Engineer: The surface our binder covers is a patch of helices and adjoining loops on a bacterial DsrE/DsrF-like family protein.

The target is: MSKTAIVIYSDPKANSEEALGRVFNAMFLAYELKDKEQEVALIFQGTGVRWVSELTNPAHPANALYNAISDKVAGACLGCADVFGATEDVKSTGVSLVGDKAIPGTSGVIDLSRYLDEGYRLVTF

The starting 64-residue minibinder is: GRREEARELIESFEAWTRAFRRYLRENPDDDDDDDDRYYKRLLRAMARILPFFKRRLRALLRNS

Predicted complex (target, then binder):
């Protein structure tokens, strides 16, 4: 059975069609994989952590798509949220901030290598 | 189920599109505000993207 980790790195602050296209396609892939009953983990990392507060806003056009796959969200990178100033915004959404890989000088990050060890394919947006 | 969820997504995209078109009619273009110009450009990009996702959702309904 296929396992896929979808990692969103694109930055909503880029304020571009490309950033918007990337986040929609990432979530739509998650939707299609969920529809096929495949294991999927949606992860926000790097500047991608800034998407969480926007996608959970009911006024955002992608909010309904986000809600349809929100049960597949594994979390947002804690150390990334600290670096990019998104920590309080993510906390307000209830999405988990995950820092299970210890990195000195940070709050920790999401351990993507463990997903590979567990047989996940990694795709990035 | 999944068919109901896909229909709800399509309806949500259509509702957003209607609200956006209403917003444009009620707020005609005015070239004297750069912030409004950027905001409308972003919203137009969203409106261009949504039809592609609606078509993909409809295809899933036909094949499920």
């Amino acid at each position: 059975m296929s396992k896929t980790a979808i990692v969103i790195y694109s930055d909503p602050k880029a304020n571009s069609e490309e950033a918007l296209g990337r986040v929609f396609n990432a979530m739509f892939l998650a939707y299609e994989l969920k529809d096929k009953e495949q294991e999927v983990a949606l992860i926000f990392q790097g500047t991608g952590v800034r998407w969480v507060s926007e996608l959970t806003n009911p006024a955002h056009p992608a909010n309904a798509l986000y809600n349809a796959i929100s049960d597949k969200v594994a979390g947002a990178c804690l150390g990334c949220a600290d670096v990019f100033g998104a920590t309080e915004d993510v906390k307000s959404t209830g999405v988990s901030l995950v820092g299970d890989k210890a990195i000195p000088g940070t709050s920790g990050v999401i351990d993507l290598s463990r997903y590979l060890d567990e047989g996940y394919r990694l795709v990035t947006f | 189920g999944r068919r109901e969820e896909a229909r709800e997504l399509i309806e949500s995209f259509e509702a957003w599109t209607r609200a956006f078109r209403r917003y444009l009619r009620e707020n005609p273009d005015d070239d004297d505000d750069d912030d409004d110009r950027y905001y409308k450009r972003l919203l137009r990009a969203m409106a261009r993207i949504l039809p592609f996702f609606k078509r993909r959702l409809r295809a899933l309904l036909r094949n499920s």

Analyst: All structures and binding changes here are predicted, not measured. Each variant is compared with the parent, the best design so far, and only an improvement replaces it.

Engineer: How does F53H/R56Y, in helix 2, stack up against the start?

Analyst: Roughly level in predicted binding, so the start stays. It has no reliable pose to compare, but both new rings meet target Phe28, and binder Tyr56 hydrogen-bonds to target Glu32.

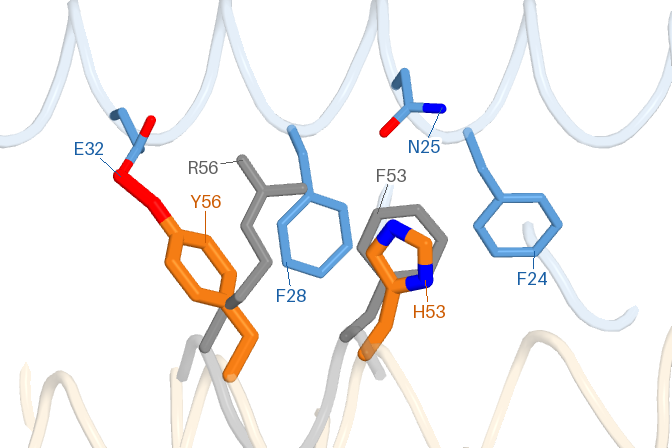
F53H/R56Y, with old side chains gray, new ones orange, and target Phe24, Asn25, Phe28 and Glu32 blue. Throughout, dashed lines are the polar contacts of just the one model drawn; some don't hold up in repeat predictions, and the text doesn't count them.

Engineer: If L42M/L60M were the only difference, would binding stay the same?

Analyst: No, it is predicted to increase, making this the parent. A pose emerges: on helix 2, Met60 lies against target Phe28, Tyr31, Glu32 and Asp35, while Met42 grazes target Asn15 and Leu20. Flexible methionine may fit better than branched leucine, though neither swap is isolated.

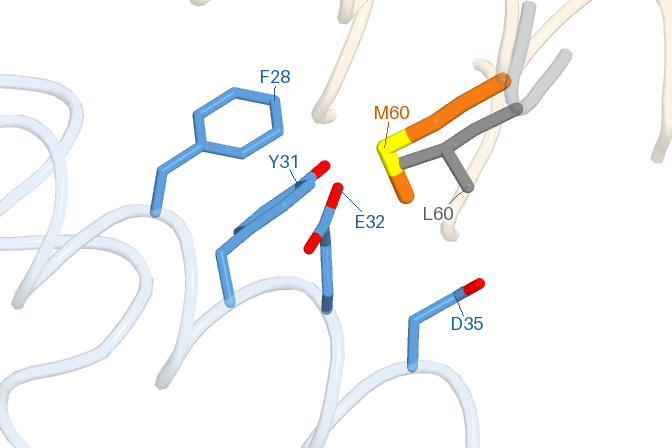
L60M beside target Phe28, Tyr31, Glu32 and Asp35.

Engineer: Say what W16I/F53L does to the interaction.

Analyst: It loosens the modelled interaction greatly, leaving no dependable pose. In the parent, Trp16 on helix 1 touches target Pro61 and hydrogen-bonds to target Ala59's backbone, while Phe53 meets target Phe24, Asn25 and Phe28. Smaller aliphatic side chains probably cannot replace both rings.

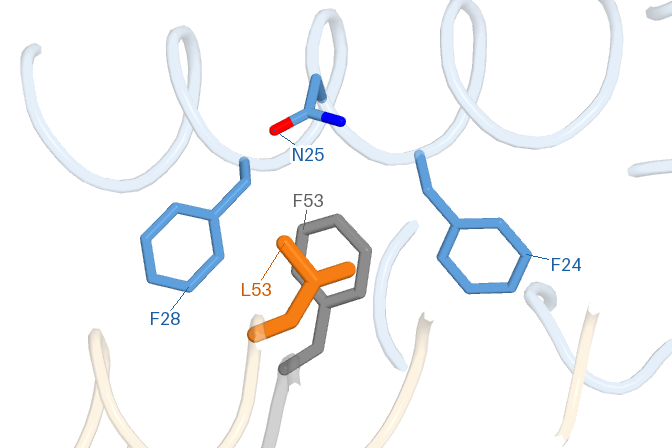
F53L beside target Phe24, Asn25 and Phe28.

Engineer: Does A6I, in helix 1, weaken or strengthen the grip?

Analyst: It strengthens the predicted grip and is kept. Alanine hardly reaches target Tyr31, whereas isoleucine rests against it, plausibly burying more of the ring. Binder Glu5 also trades contact with target Ala68 for a hydrogen bond to that tyrosine.

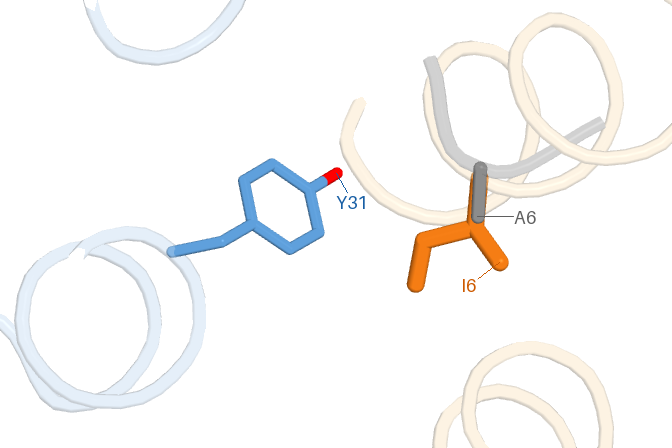
A6I beside target Tyr31.

Engineer: Which way does affinity move with I49Y, in helix 2?

Analyst: Downward, in the prediction. Isoleucine covers target Leu20 and Phe24. Tyrosine keeps Phe24, reaches target Gly21 and hydrogen-bonds to target Asn25, but leaves Leu20, whose nonpolar contact seems worth more.

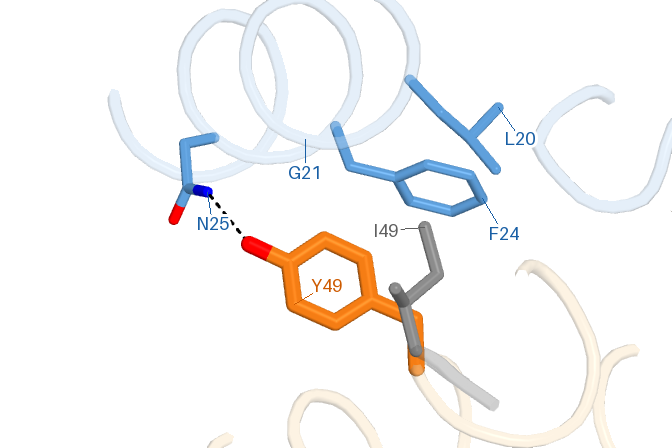
I49Y beside target Leu20, Gly21, Phe24 and Asn25.

Engineer: How does W16I/R48E compare with the parent?

Analyst: Behind it in computed binding. Binder Ile16 still touches target Pro61 but lacks tryptophan's hydrogen bond. On helix 2, Glu48 forfeits arginine's salt bridge to target Glu17 and may repel it. Either swap could be responsible.

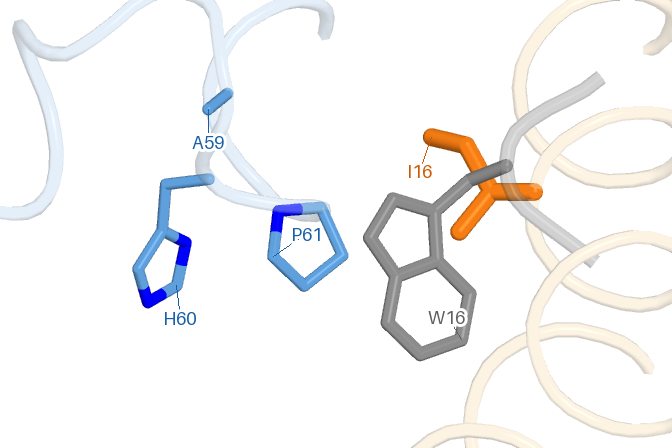
W16I beside target Ala59, His60 and Pro61.

Engineer: With only I6W/W16I changed, would binding hold?

Analyst: No, it is expected to fall steeply, and the pose becomes uncertain. Tryptophan may be too bulky where binder Ile6 meets target Tyr31, compounding the removal of the ring beside target Pro61.

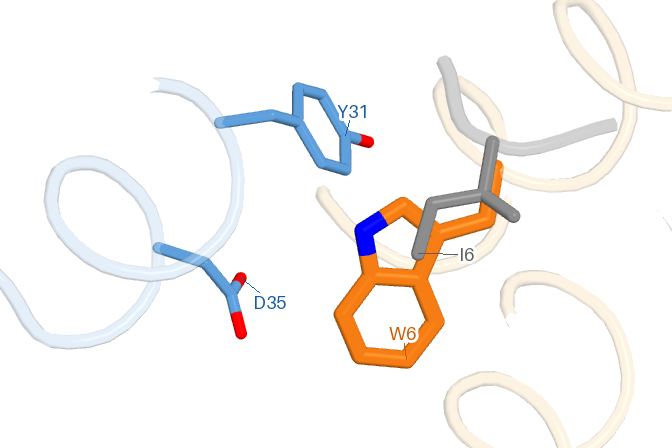
I6W beside target Tyr31 and Asp35.

Engineer: What does G1N/A15Y do to the interaction?

Analyst: It tightens the predicted interaction, and both swaps carry forward. Neither position, at the binder's tip and in helix 1, steadily touches the target before or after, so the effect may be indirect. Binder Phe13 and Phe20 gain contacts with target Leu65 and Pro61 respectively, while binder Trp16 now rests on target Ala59 without the hydrogen bond.

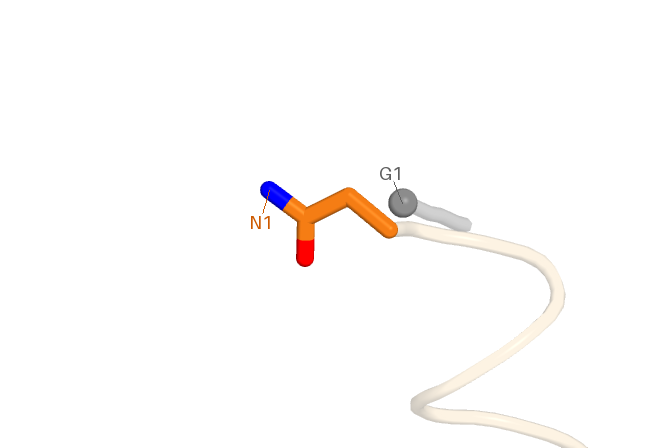
G1N, with no target residue close enough to draw.

Engineer: Is the grip weaker or stronger with F20H, in helix 1?

Analyst: Neither, as modelled, so the parent stays. Histidine gives up phenylalanine's contact with target Pro61, perhaps offset by new hydrogen bonds from binder Tyr38 to target Pro12, Asn15 and Glu54.

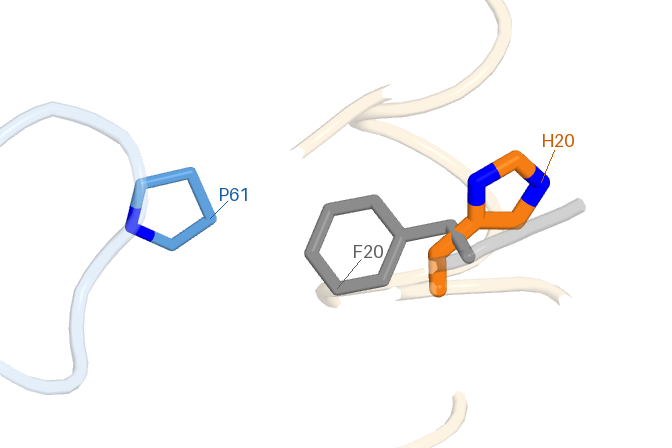
F20H beside target Pro61.

Engineer: Where does affinity go with R56I?

Analyst: Sharply downward, by prediction. Both side chains touch target Phe28, but only arginine forms a salt bridge with target Glu32 and a hydrogen bond to target Asn25. Binder Leu57 also loses target Tyr31. Polar reach seems important here, which fits the earlier, level variant whose tyrosine reaches Glu32.

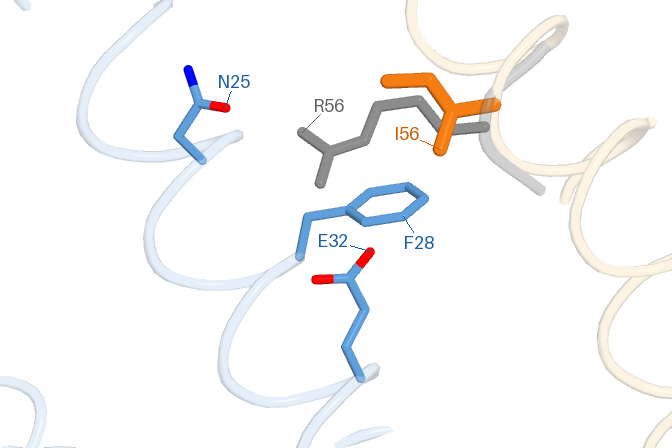
R56I beside target Asn25, Phe28 and Glu32.

Engineer: How does P51A/R55G, in helix 2, stack up?

Analyst: Ahead in predicted binding, so it becomes the parent. The contacts don't explain why: neither position holds the target before or after, and binder Arg56 loses its bond to target Asn25. Removing proline might relax the helix, although glycine usually destabilizes one.

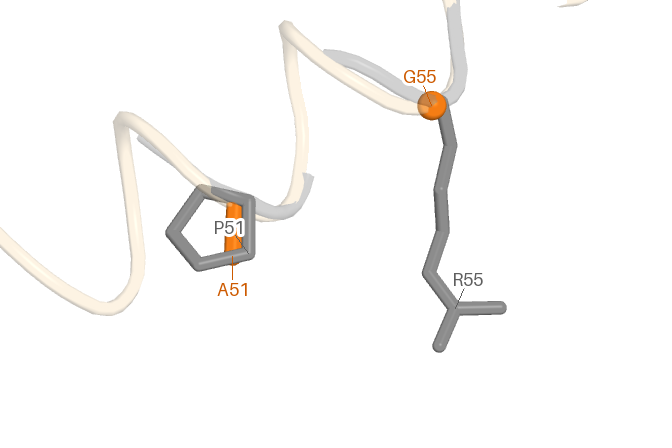
P51A/R55G, with no target residue close enough to draw.

Engineer: Would binding remain the same with just L9I/M46V?

Analyst: Yes, it is computed to stay about level, and neither swap is kept. On helix 1, Ile9 retains leucine's contacts with target Tyr31, Ala64, Leu65 and Ala68. On helix 2, the shorter Val46 keeps target Pro61 but loses Leu20 and Phe24. New contacts elsewhere, including binder Met42 with target Glu17, may compensate.

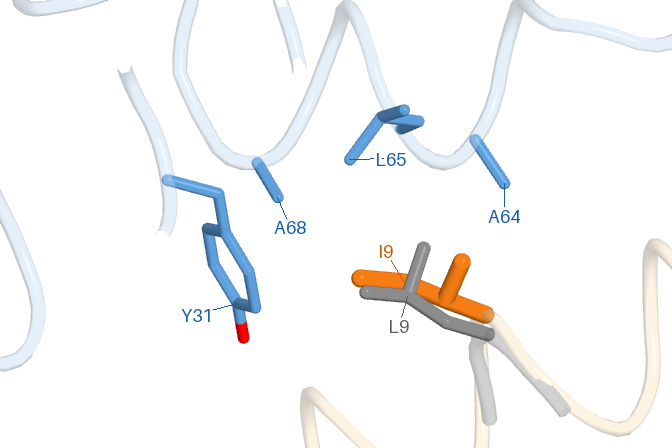
L9I beside target Tyr31, Ala64, Leu65 and Ala68.

Engineer: Say what M42L/L57I, in helix 2, does.

Analyst: It loosens the predicted interaction. Binder Leu42 keeps target Asn15 and Ser16 but loses Leu20, while binder Ile57 still meets target Phe28 and Tyr31. Binder Leu50 also leaves target Pro61. Methionine's reach may matter, but the swaps aren't separated.

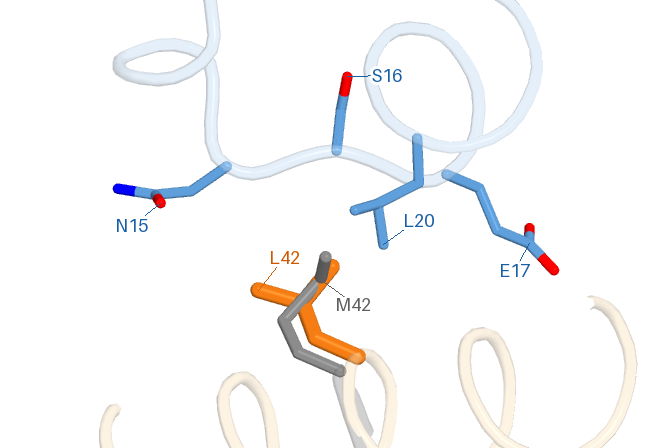
M42L beside target Asn15, Ser16, Glu17 and Leu20.

Engineer: Does R2E/L9H, in helix 1, weaken or strengthen the grip?

Analyst: It weakens the modelled grip severely, with no trustworthy pose. The parent's Arg2 forms a salt bridge with target Asp35, which glutamate would likely repel. Polar histidine may also suit the largely nonpolar site around binder Leu9 poorly.

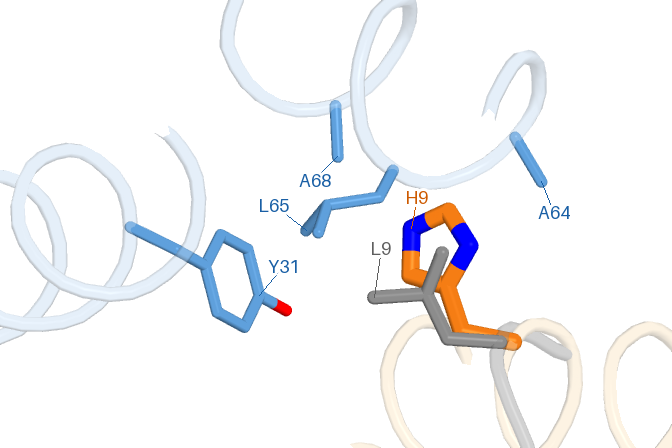
L9H laid onto the parent's pose, beside target Tyr31, Ala64, Leu65 and Ala68.

Engineer: Which direction does affinity take with F13W/M60V?

Analyst: Predicted affinity drops a long way. Binder Trp13 keeps target Leu65 and adds a hydrogen bond to target Pro61's backbone, but binder Val60 loses methionine's hold on target Phe28, Tyr31 and Asp35. Binder Ile6 and Leu57 also leave Tyr31. Valine may be too short, tryptophan too large, or both.

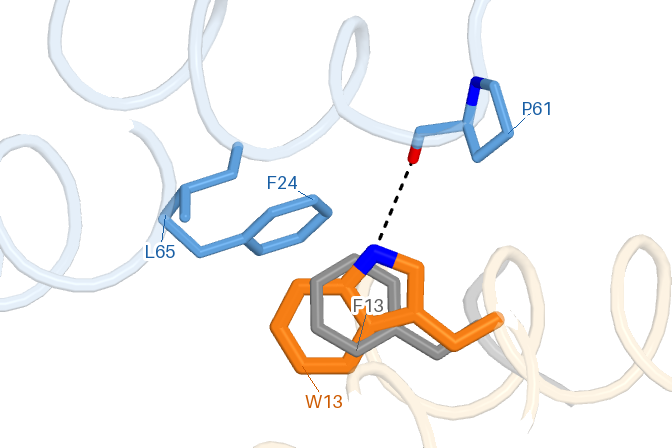
F13W beside target Phe24, Pro61 and Leu65.

Engineer: How does F20H/A47I fare against the parent?

Analyst: Ahead in computed binding, and both swaps are kept. Binder His20 only brushes target Pro61, where phenylalanine packs, and position 47 on helix 2 has no lasting contact either way. F20H alone is level in an earlier parent, which hints at A47I or the combination, but the contacts offer no explanation.

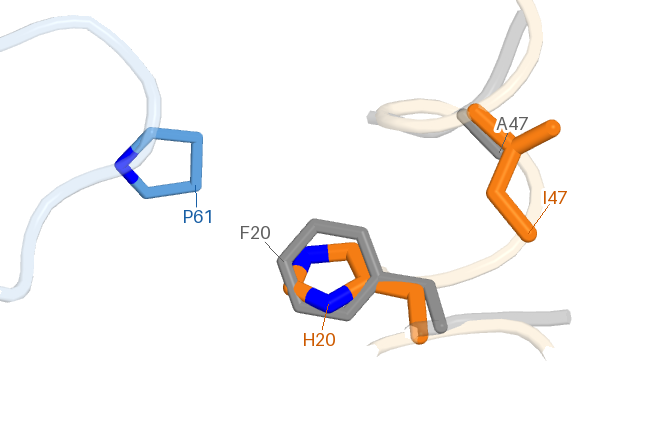
F20H/A47I with target Pro61.

Engineer: If only F53L/L57H differed, would binding be unchanged?

Analyst: No, it is predicted to decrease greatly, without a settled pose. The parent's Phe53 and Leu57 together cover target Phe24, Phe28 and Tyr31. Shrinking one and making the other polar probably undermines that aromatic patch's packing.

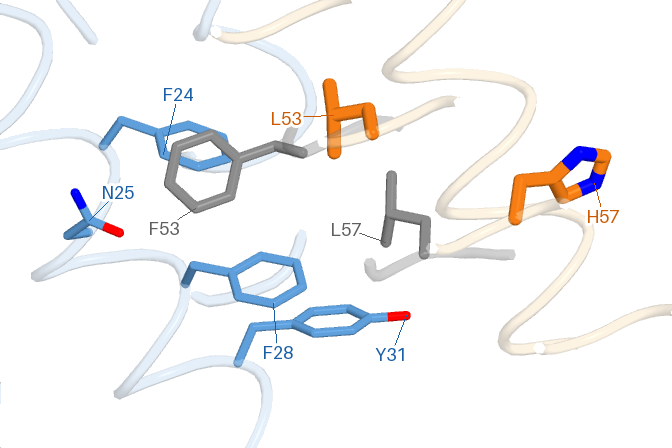
F53L/L57H beside target Phe24, Asn25, Phe28 and Tyr31.

Engineer: Which design is best overall?

Analyst: The one carrying G1N/A6I/A15Y/F20H/L42M/A47I/P51A/R55G/L60M, with a confidently modelled interface and far better predicted binding than the start.

Its sequence is: NRREEIRELIESFEYWTRAHRRYLRENPDDDDDDDDRYYKRMLRAMIRILAFFKGRLRAMLRNS

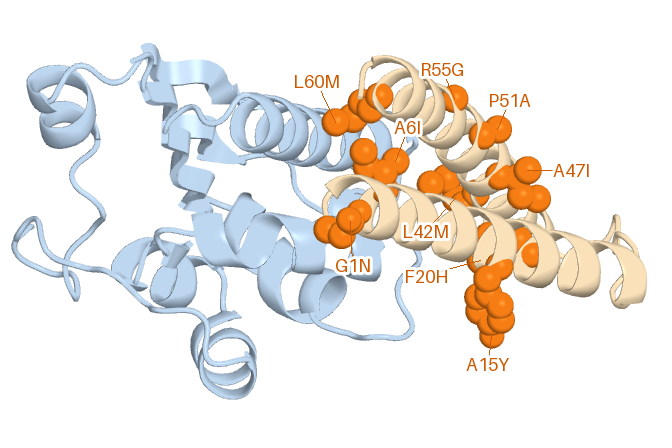
The final complex, with the target pale blue, the binder pale orange and side chains that differ from the start as orange spheres.

Engineer: What does this target want from a binder?

Analyst: The predictions favor nonpolar cover over target Phe24, Phe28 and Tyr31, supplied by binder Ile6, Leu9, Phe13, Phe53, Leu57 and Met60. Alongside, they favor binder Met42 and Ile49 on target Leu20, and the broad ring of binder Trp16 on the target loop from Ala59 to Pro61. Binder Arg2, Arg48 and Arg56 complement target Asp35, Glu17 and Glu32 respectively.

They disfavor tyrosine at binder position 49 and isoleucine at 56. On the less certain evidence of paired swaps, they also argue against reversing the charges at 2 and 48, shrinking 16, 53 or 60, crowding 6 or 13 with tryptophan, and putting histidine at 9 or 57.